Changing a nanobody against a Paenibacillus sigma factor

The nanobody covered a mostly helical surface of its target, a sigma factor from Paenibacillus. Leucine, isoleucine, valine and proline side chains made much of this patch hydrophobic, with polar and charged groups alongside. All structures and binding outcomes here were computational predictions, and none was measured.

Target sequence: MITTNVSSFNPDTLNHIFNFILRGVNEEDREDVKQDSIVQILTAIHKGNIKKDISTFSHTVIKRSVVDYYT

Starting nanobody: EVQLAESGGGLVEPGGSLRLSCAASGRTSSIYLSGWGRQAPGKQRELVATIFSDGTIYYVDSVKGRFTISRDNAKNTVYLQMNSLKPEDTAVYYCNALGLDSRGDLYFSWGQGTQVTVSS

This is the structural model for those sequences.
Amino acid sequence: MITTNVSSFNPDTLNHIFNFILRGVNEEDREDVKQDSIVQILTAIHKGNIKKDISTFSHTVIKRSVVDYYT
Amino acid sequence: EVQLAESGGGLVEPGGSLRLSCAASGRTSSIYLSGWGRQAPGKQRELVATIFSDGTIYYVDSVKGRFTISRDNAKNTVYLQMNSLKPEDTAVYYCNALGLDSRGDLYFSWGQGTQVTVSS
């Protein structure tokens, strides 16, 4: 059973993904890049809108946020 | 790093009301959501109510219409008004918040818990 409840969600899953994807982003920009993706991912988890693995969904959202931040 | 302090728990008869408070201190500017969870004896901790930084609110179905979450941003305090309490609401209630720590990592903070007992 995939956990979709925000209160049981392990934030280290997202931290690991952020650390990996954002390695090339200036440290001063990382919080701003995170902000929109965090809200988007947490909202999707809470509403139960994620049909696939939460990690895969989160990778996609975070990569998009990096591109959008610098475009 | 956010520190959370709950208050307002106690013993109440079925049909009664309690109001829980959760005062946040520390790095409160990076909180993305806050709310309340509960853990009944022998059960897993479960979500009760969540309020996001943009004001979006969610409740678990078992408390909808009976519980109301609210926030006072000036006091960094989140409230849970619990009405029409039932024996099955008996649990330790924990305040929570999800925010960033000093290194910019997502971090759940949980309070120490406040006991709510609904019994005749």

Residues are numbered sequentially along each chain, not by an antibody scheme. Every change was made in the nanobody, and the starting sequence served as the first running best.

1. L100R+D105N+L106D altered CDR3, where L100 lay against target E31 and D105 against target N15. L106 touched target L14 and I38 and made a backbone hydrogen bond to N15. The mutant was predicted to bind worse and was dropped. It could not be placed reliably on the target, but putting aspartate beside hydrophobic side chains was a plausible cost.

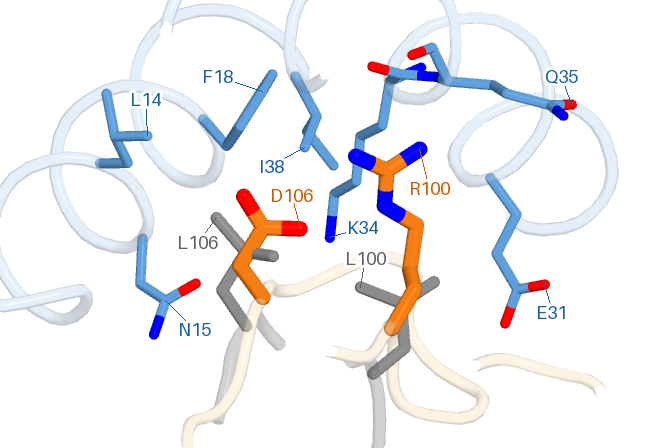
L106D and L100R laid onto the earlier pose near target L14, N15, E31 and I38, with old side chains gray, new ones orange and target residues blue. Throughout, dashed lines are the polar contacts of just the one model drawn; the discussion ignores those that don't recur across predictions.

2. S29D+S53R+R103S changed a residue in each CDR, none in consistent contact with the target. Predicted affinity stayed about level, and the starting design was kept. R53 grazed target Q35 while D29 and S103 remained uninvolved, which probably explained why the altered charges mattered little.

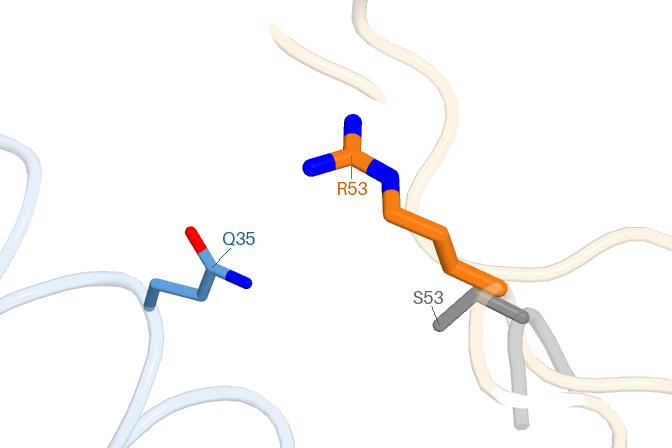
S53R beside target Q35.

3. S53R+F108L replaced the noncontacting CDR2 serine and a CDR3 phenylalanine that rested on target V6 and P11. Binding was predicted to be much the same, so neither change was adopted. R53 again brushed target Q35, and L108 only just reached target P11. The aromatic ring at 108 thus appeared dispensable.

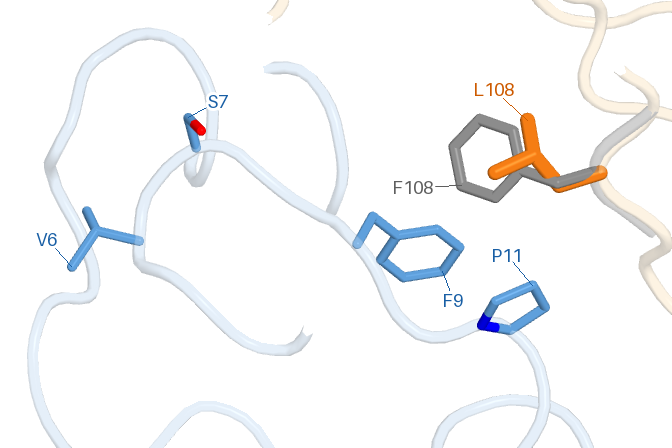
F108L near target V6, S7, F9 and P11.

4. R27A+T50A shortened a CDR1 arginine that formed a salt bridge with target E31 and a CDR2 threonine that lightly touched target H46. The pair was predicted to weaken binding and was discarded. No dependable pose emerged. Alanine cannot form a salt bridge, which suggested one cause, though T50A may have contributed.

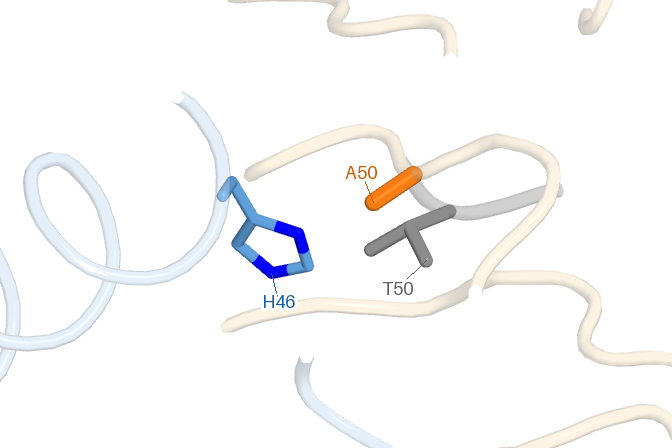
T50A beside target H46.

5. In F52H+D105S+F108D, the old F52 in CDR2 had covered target L42, T43 and H46, D105 had met target N15, and F108 had met target V6 and P11. Predicted affinity fell sharply, and the starting design stood. The mutant's placement was uncertain. Trading hydrophobic rings for polar or charged groups probably suited these largely nonpolar spots poorly.

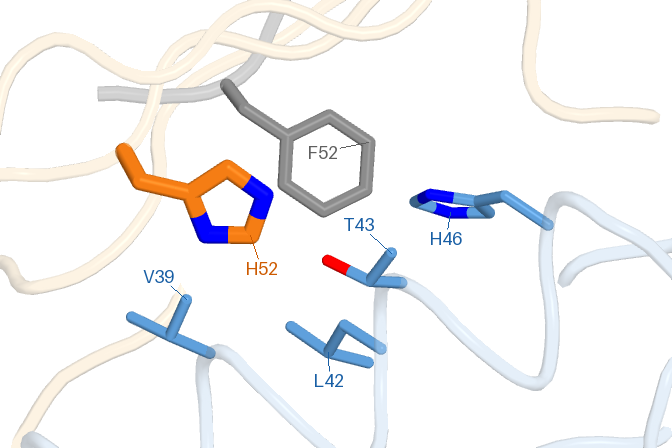
F52H near target V39, L42, T43 and H46.

6. S53I+Y58W changed CDR2, where S53 had no lasting contact and Y58 leaned on target H46. This mutant was predicted to bind better and became the running best. I53 lightly touched target V39, and W58 skimmed target N5 and H46. Nanobody Y32 gained contact with V39, while framework W110 left target S7. Better cover of the hydrophobic V39 may have helped, but neither change could be credited alone.

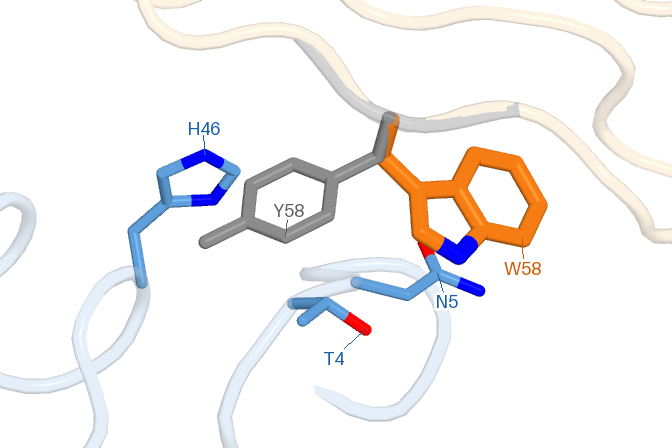
Y58W near target T4, N5 and H46, with the old nanobody laid onto the new pose.

7. Y32Q+L98A+L100Y was made on this new background. Y32 in CDR1 had touched target I38, V39 and L42, while in CDR3 L98 had touched target P11 and L42, and L100 target E31. The changes were predicted to weaken binding greatly and were dropped. No trustworthy pose was found, but glutamine and alanine would both offer the hydrophobic patch less nonpolar surface.

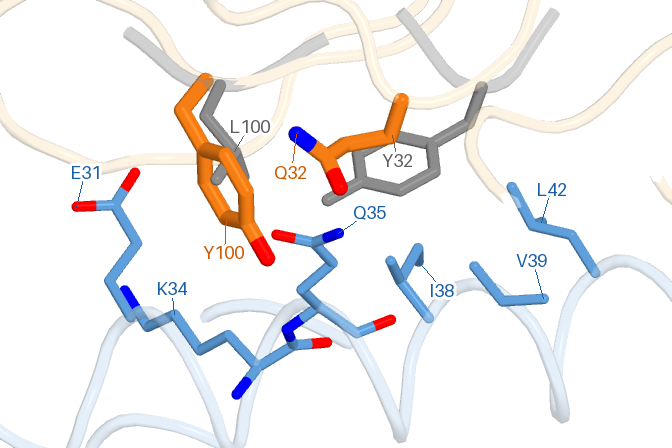
Y32Q and L100Y near target E31, Q35, I38, V39 and L42.

8. G104W+L106Y enlarged two CDR3 residues. The G104 backbone had hydrogen-bonded to target K34, and L106 had fitted against target L14 and I38 while its backbone bonded to N15. Predicted affinity fell steeply, leaving the running best unchanged. The complex could not be modelled with confidence. The bulky rings may have crowded a loop that needed to lie close to the target.

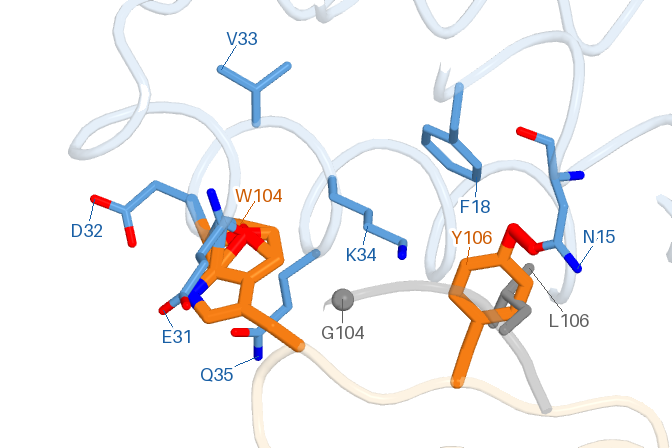
L106Y and G104W near target N15, F18, E31 and K34.

9. R27N+S30D+Y32R reworked CDR1, where R27 paired with target E31, S30 had no regular partner, and Y32 covered target I38, V39 and L42. The mutant was predicted to bind worse and was set aside. The salt bridge vanished, D30 stayed free, and R32 only brushed target E31 and Q35. In a shifted pose, the nanobody gained contacts at target L42 and H46 but lost others at S7 and P11. Losing both the charge pair and the tyrosine's packing likely outweighed the gains.

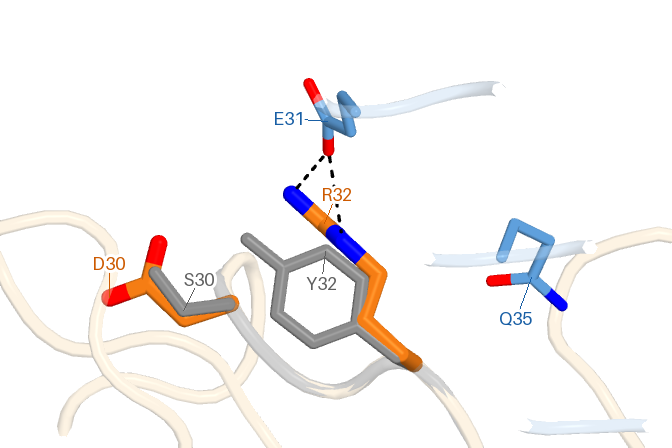
Y32R and S30D near target E31 and Q35, with the old nanobody laid onto the new pose.

10. Y32L+I57L+D105N replaced the same tyrosine, a CDR2 isoleucine that grazed target H46, and an aspartate that touched target N15 and by now formed a salt bridge with K34. Predicted affinity fell, and the changes were not kept. The pose moved: L32 held only target I38, L57 lost contact, and N105 kept N15 without the salt bridge. Even these conservative swaps removed packing and a charge pair, either of which could have mattered.

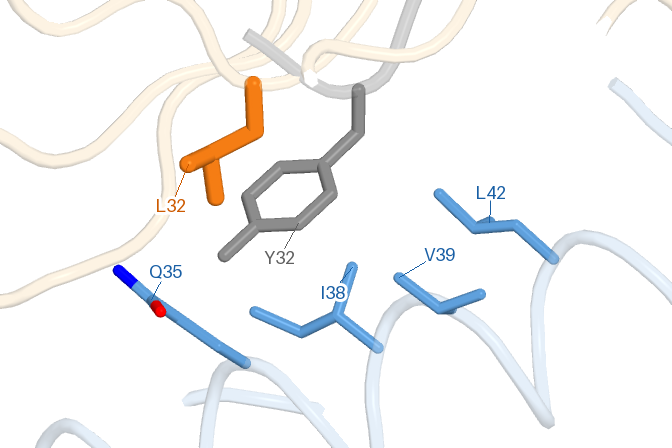
Y32L near target Q35, I38, V39 and L42.

11. L33I+G104S changed a CDR1 leucine then resting on target V6 and the glycine bonded to target K34. The mutant was predicted to bind about equally well, so the running best stayed. I33 touched target V6 and L42, and S104 preserved the hydrogen bond. Because that bond used the backbone, a small side chain could apparently be added without disturbing it.

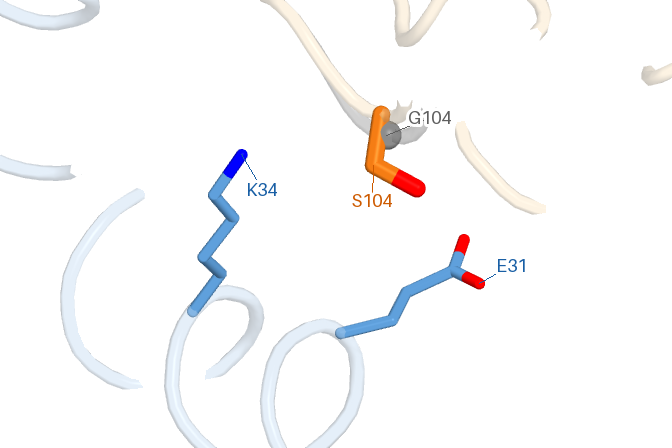
G104S near target E31 and K34.

12. S30M+T56P+L98N replaced the noncontacting S30, the CDR2 residue T56 on target H46, and L98 on target P11 and L42. Together they were predicted to weaken binding and were discarded. M30 skimmed target E31, P56 lost contact, and N98 kept only L42. Other nanobody residues gained contacts with target L42 and H46 but lost them with V39 and S7. A polar amide on hydrophobic ground, or proline's constraint on the backbone, may have been responsible.

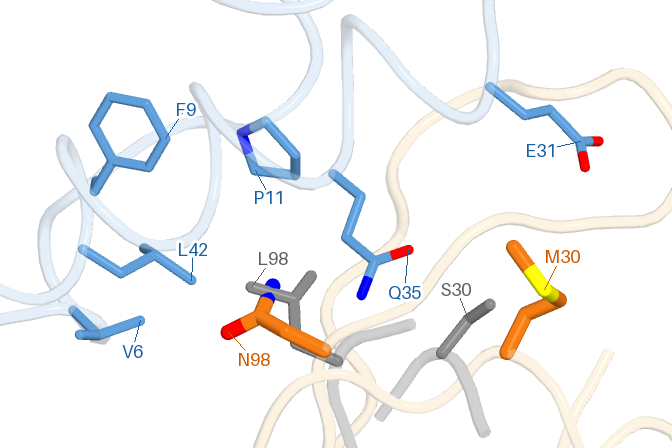
L98N and S30M near target P11, E31 and L42.

13. Y32D+F52R+G104S altered Y32 on target I38, V39 and L42, F52 on target L42 and T43, and G104 at target K34. The mutant was predicted to bind far worse and was rejected. Its pose was unresolved. Since G104S had been tolerated in mutant 11, the charges introduced over the hydrophobic patch were the likelier cause.

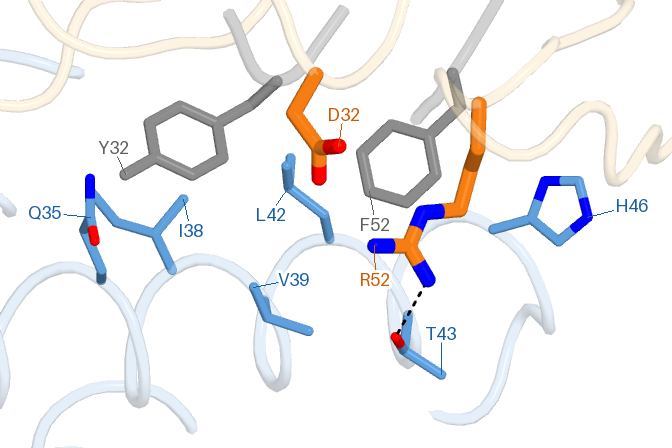
F52R and Y32D near target I38, V39, L42, T43 and H46.

14. Y32D+W58K replaced the tyrosine on target I38, V39 and L42 and the tryptophan that skimmed target N5 and H46. Predicted affinity fell, and the running best was retained. No reliable structure showed the new contacts. Aspartate is costly to strip of water against nonpolar side chains, but this mutant alone could not separate the two changes.

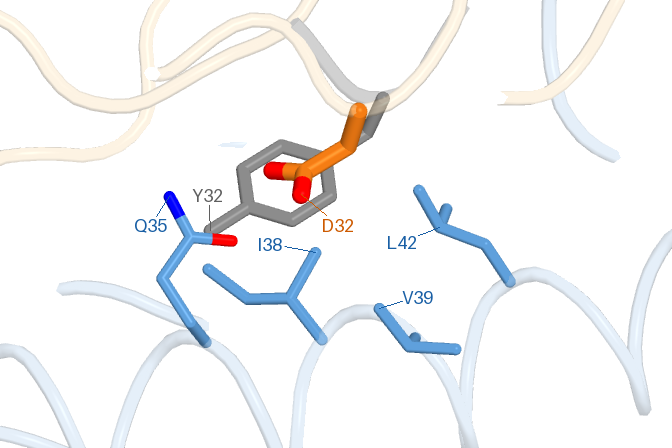
Y32D near target Q35, I38, V39 and L42.

15. W58K by itself replaced the tryptophan lying loosely against target N5 and H46. It was predicted to strengthen binding, and the running best now carried I53 and K58. The lysine lay along target H46 and hydrogen-bonded to its backbone, while nanobody L98 gained target F9. A flexible chain ending in a hydrogen-bond donor seemingly engaged H46 better than tryptophan had in this setting. The result also pointed to Y32D as the liability in mutant 14.

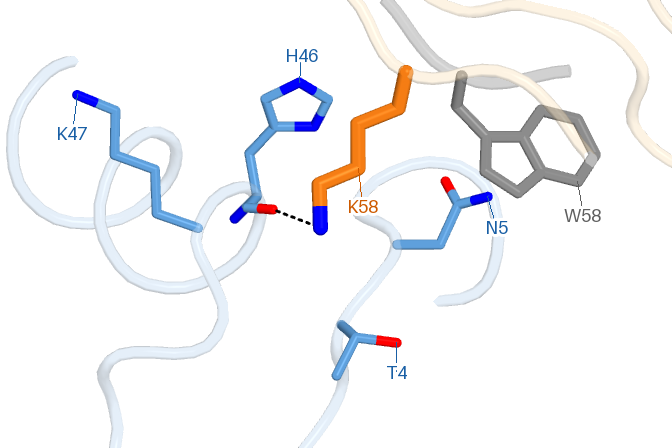
W58K near target T4, N5, H46 and K47.

16. L106T+F108H changed CDR3, where L106 touched target L14, N15 and I38, and F108 now lay on target S7 and P11. Predicted affinity fell a long way, and the mutant was dropped. It had no convincing pose. Both replacements were more polar, and the shorter threonine may have left the leucine's place underfilled, although histidine could have shared the blame.

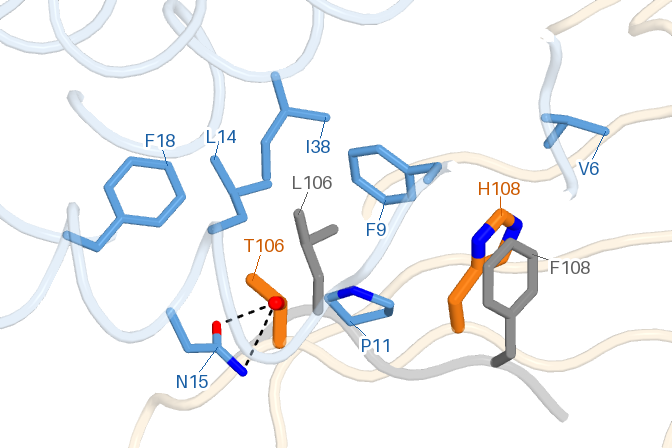
L106T and F108H near target P11, L14, N15 and I38.

17. F52V+K58W+F108L altered F52 and K58, both then on target H46, and F108 on target S7 and P11. The mutant was predicted to bind better and became the running best. V52 touched target L42 and H46, W58 settled against target V6 and H46, and L108 had no stable contact. Nanobody Y32 traded target L42 for Q35, nanobody L33 moved from target V6 to L42, framework L47 gained V6, and D105 lost its salt bridge. The smaller residues may have let tryptophan seat more closely than before, so the preference at 58 seemed to depend on its surroundings.

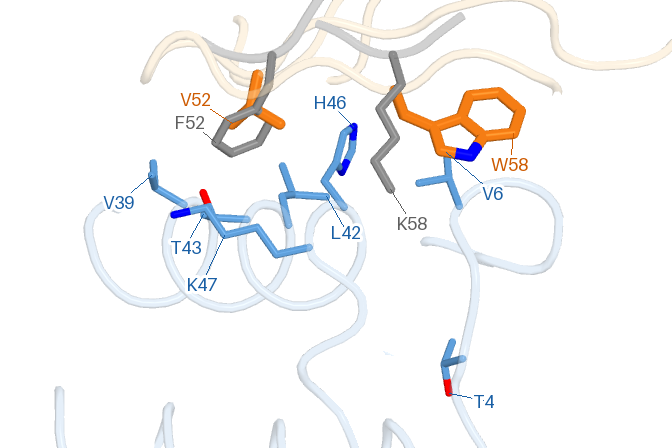
F52V and K58W near target V6, L42, T43 and H46.

18. Y32E+I53P replaced Y32, now on target Q35, I38 and V39, and I53, also on V39. The pair was predicted to weaken binding severely and was not kept. E32 retained only I38, and although P53 still met V39, nanobody D54 and T56 lost their packing on target V39 and T43, respectively. Glutamate probably suited the nonpolar surface poorly, and proline may have distorted CDR2.

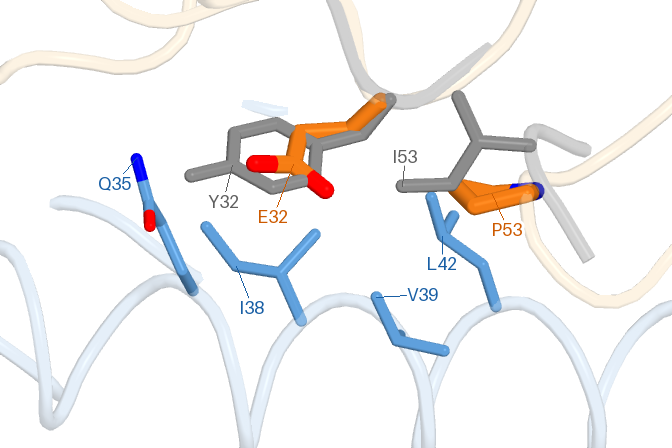
Y32E and I53P near target Q35, I38, V39 and L42.

19. Y32I+D101N+L106Y changed Y32 on target Q35, I38 and V39, the CDR3 residue D101 that grazed target E31, and L106 on target L14, N15 and I38. Predicted affinity fell, so the running best stood. I32 kept the tyrosine's partners, and N101 lost contact. Y106 retained I38 and the backbone bond to N15 but exchanged L14 for target F18 and K34, while nanobody L98 left target L42. The larger ring may have displaced CDR3, though its effect was not isolated.

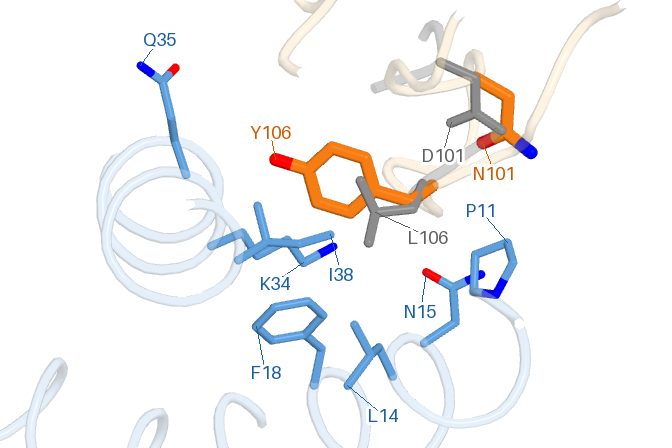
L106Y and D101N near target L14, N15, F18, K34 and I38.

The overall best was mutant 17, which differed from the start by F52V+S53I+Y58W+F108L. It was predicted to bind far better than the starting nanobody, and its interface was modelled with confidence.

Final nanobody: EVQLAESGGGLVEPGGSLRLSCAASGRTSSIYLSGWGRQAPGKQRELVATIVIDGTIWYVDSVKGRFTISRDNAKNTVYLQMNSLKPEDTAVYYCNALGLDSRGDLYLSWGQGTQVTVSS

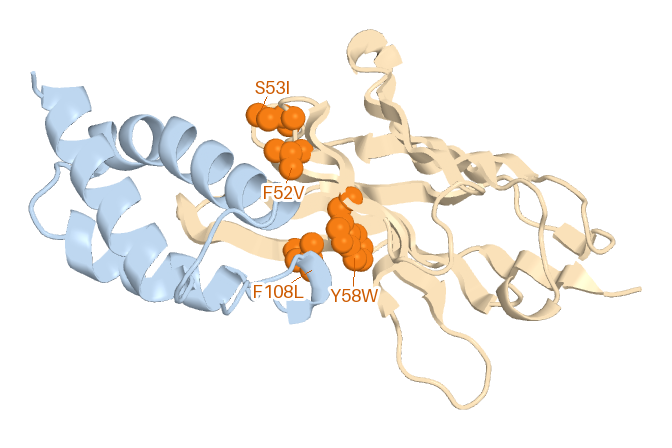
The whole final complex, with the target pale blue, the nanobody pale orange and side chains that differ from the start as orange spheres.

The predictions favored hydrophobic cover over target I38, V39 and L42, supplied by nanobody Y32, L33, V52, I53 and L98, with L106 spanning target L14 and I38. Every mutant that replaced Y32 or L106 was predicted to bind worse, though always alongside other changes, so tyrosine and leucine remained the best-supported choices there. Polar contacts bordered this core: nanobody R27 paired with target E31, the G104 and L106 backbones bonded to target K34 and N15, and nanobody T50 and D54 bonded to target H46 and T43.

Near target H46, the predictions favored lysine at nanobody position 58 while F52 and F108 were present, yet the best design combined tryptophan with V52 and L108. Position 104 accepted glycine or serine, and 108 needed no ring. The predictions argued against charged or small polar side chains over the hydrophobic core, bulky rings at 104 and 106, prolines in CDR2, and giving up the arginine that paired with target E31.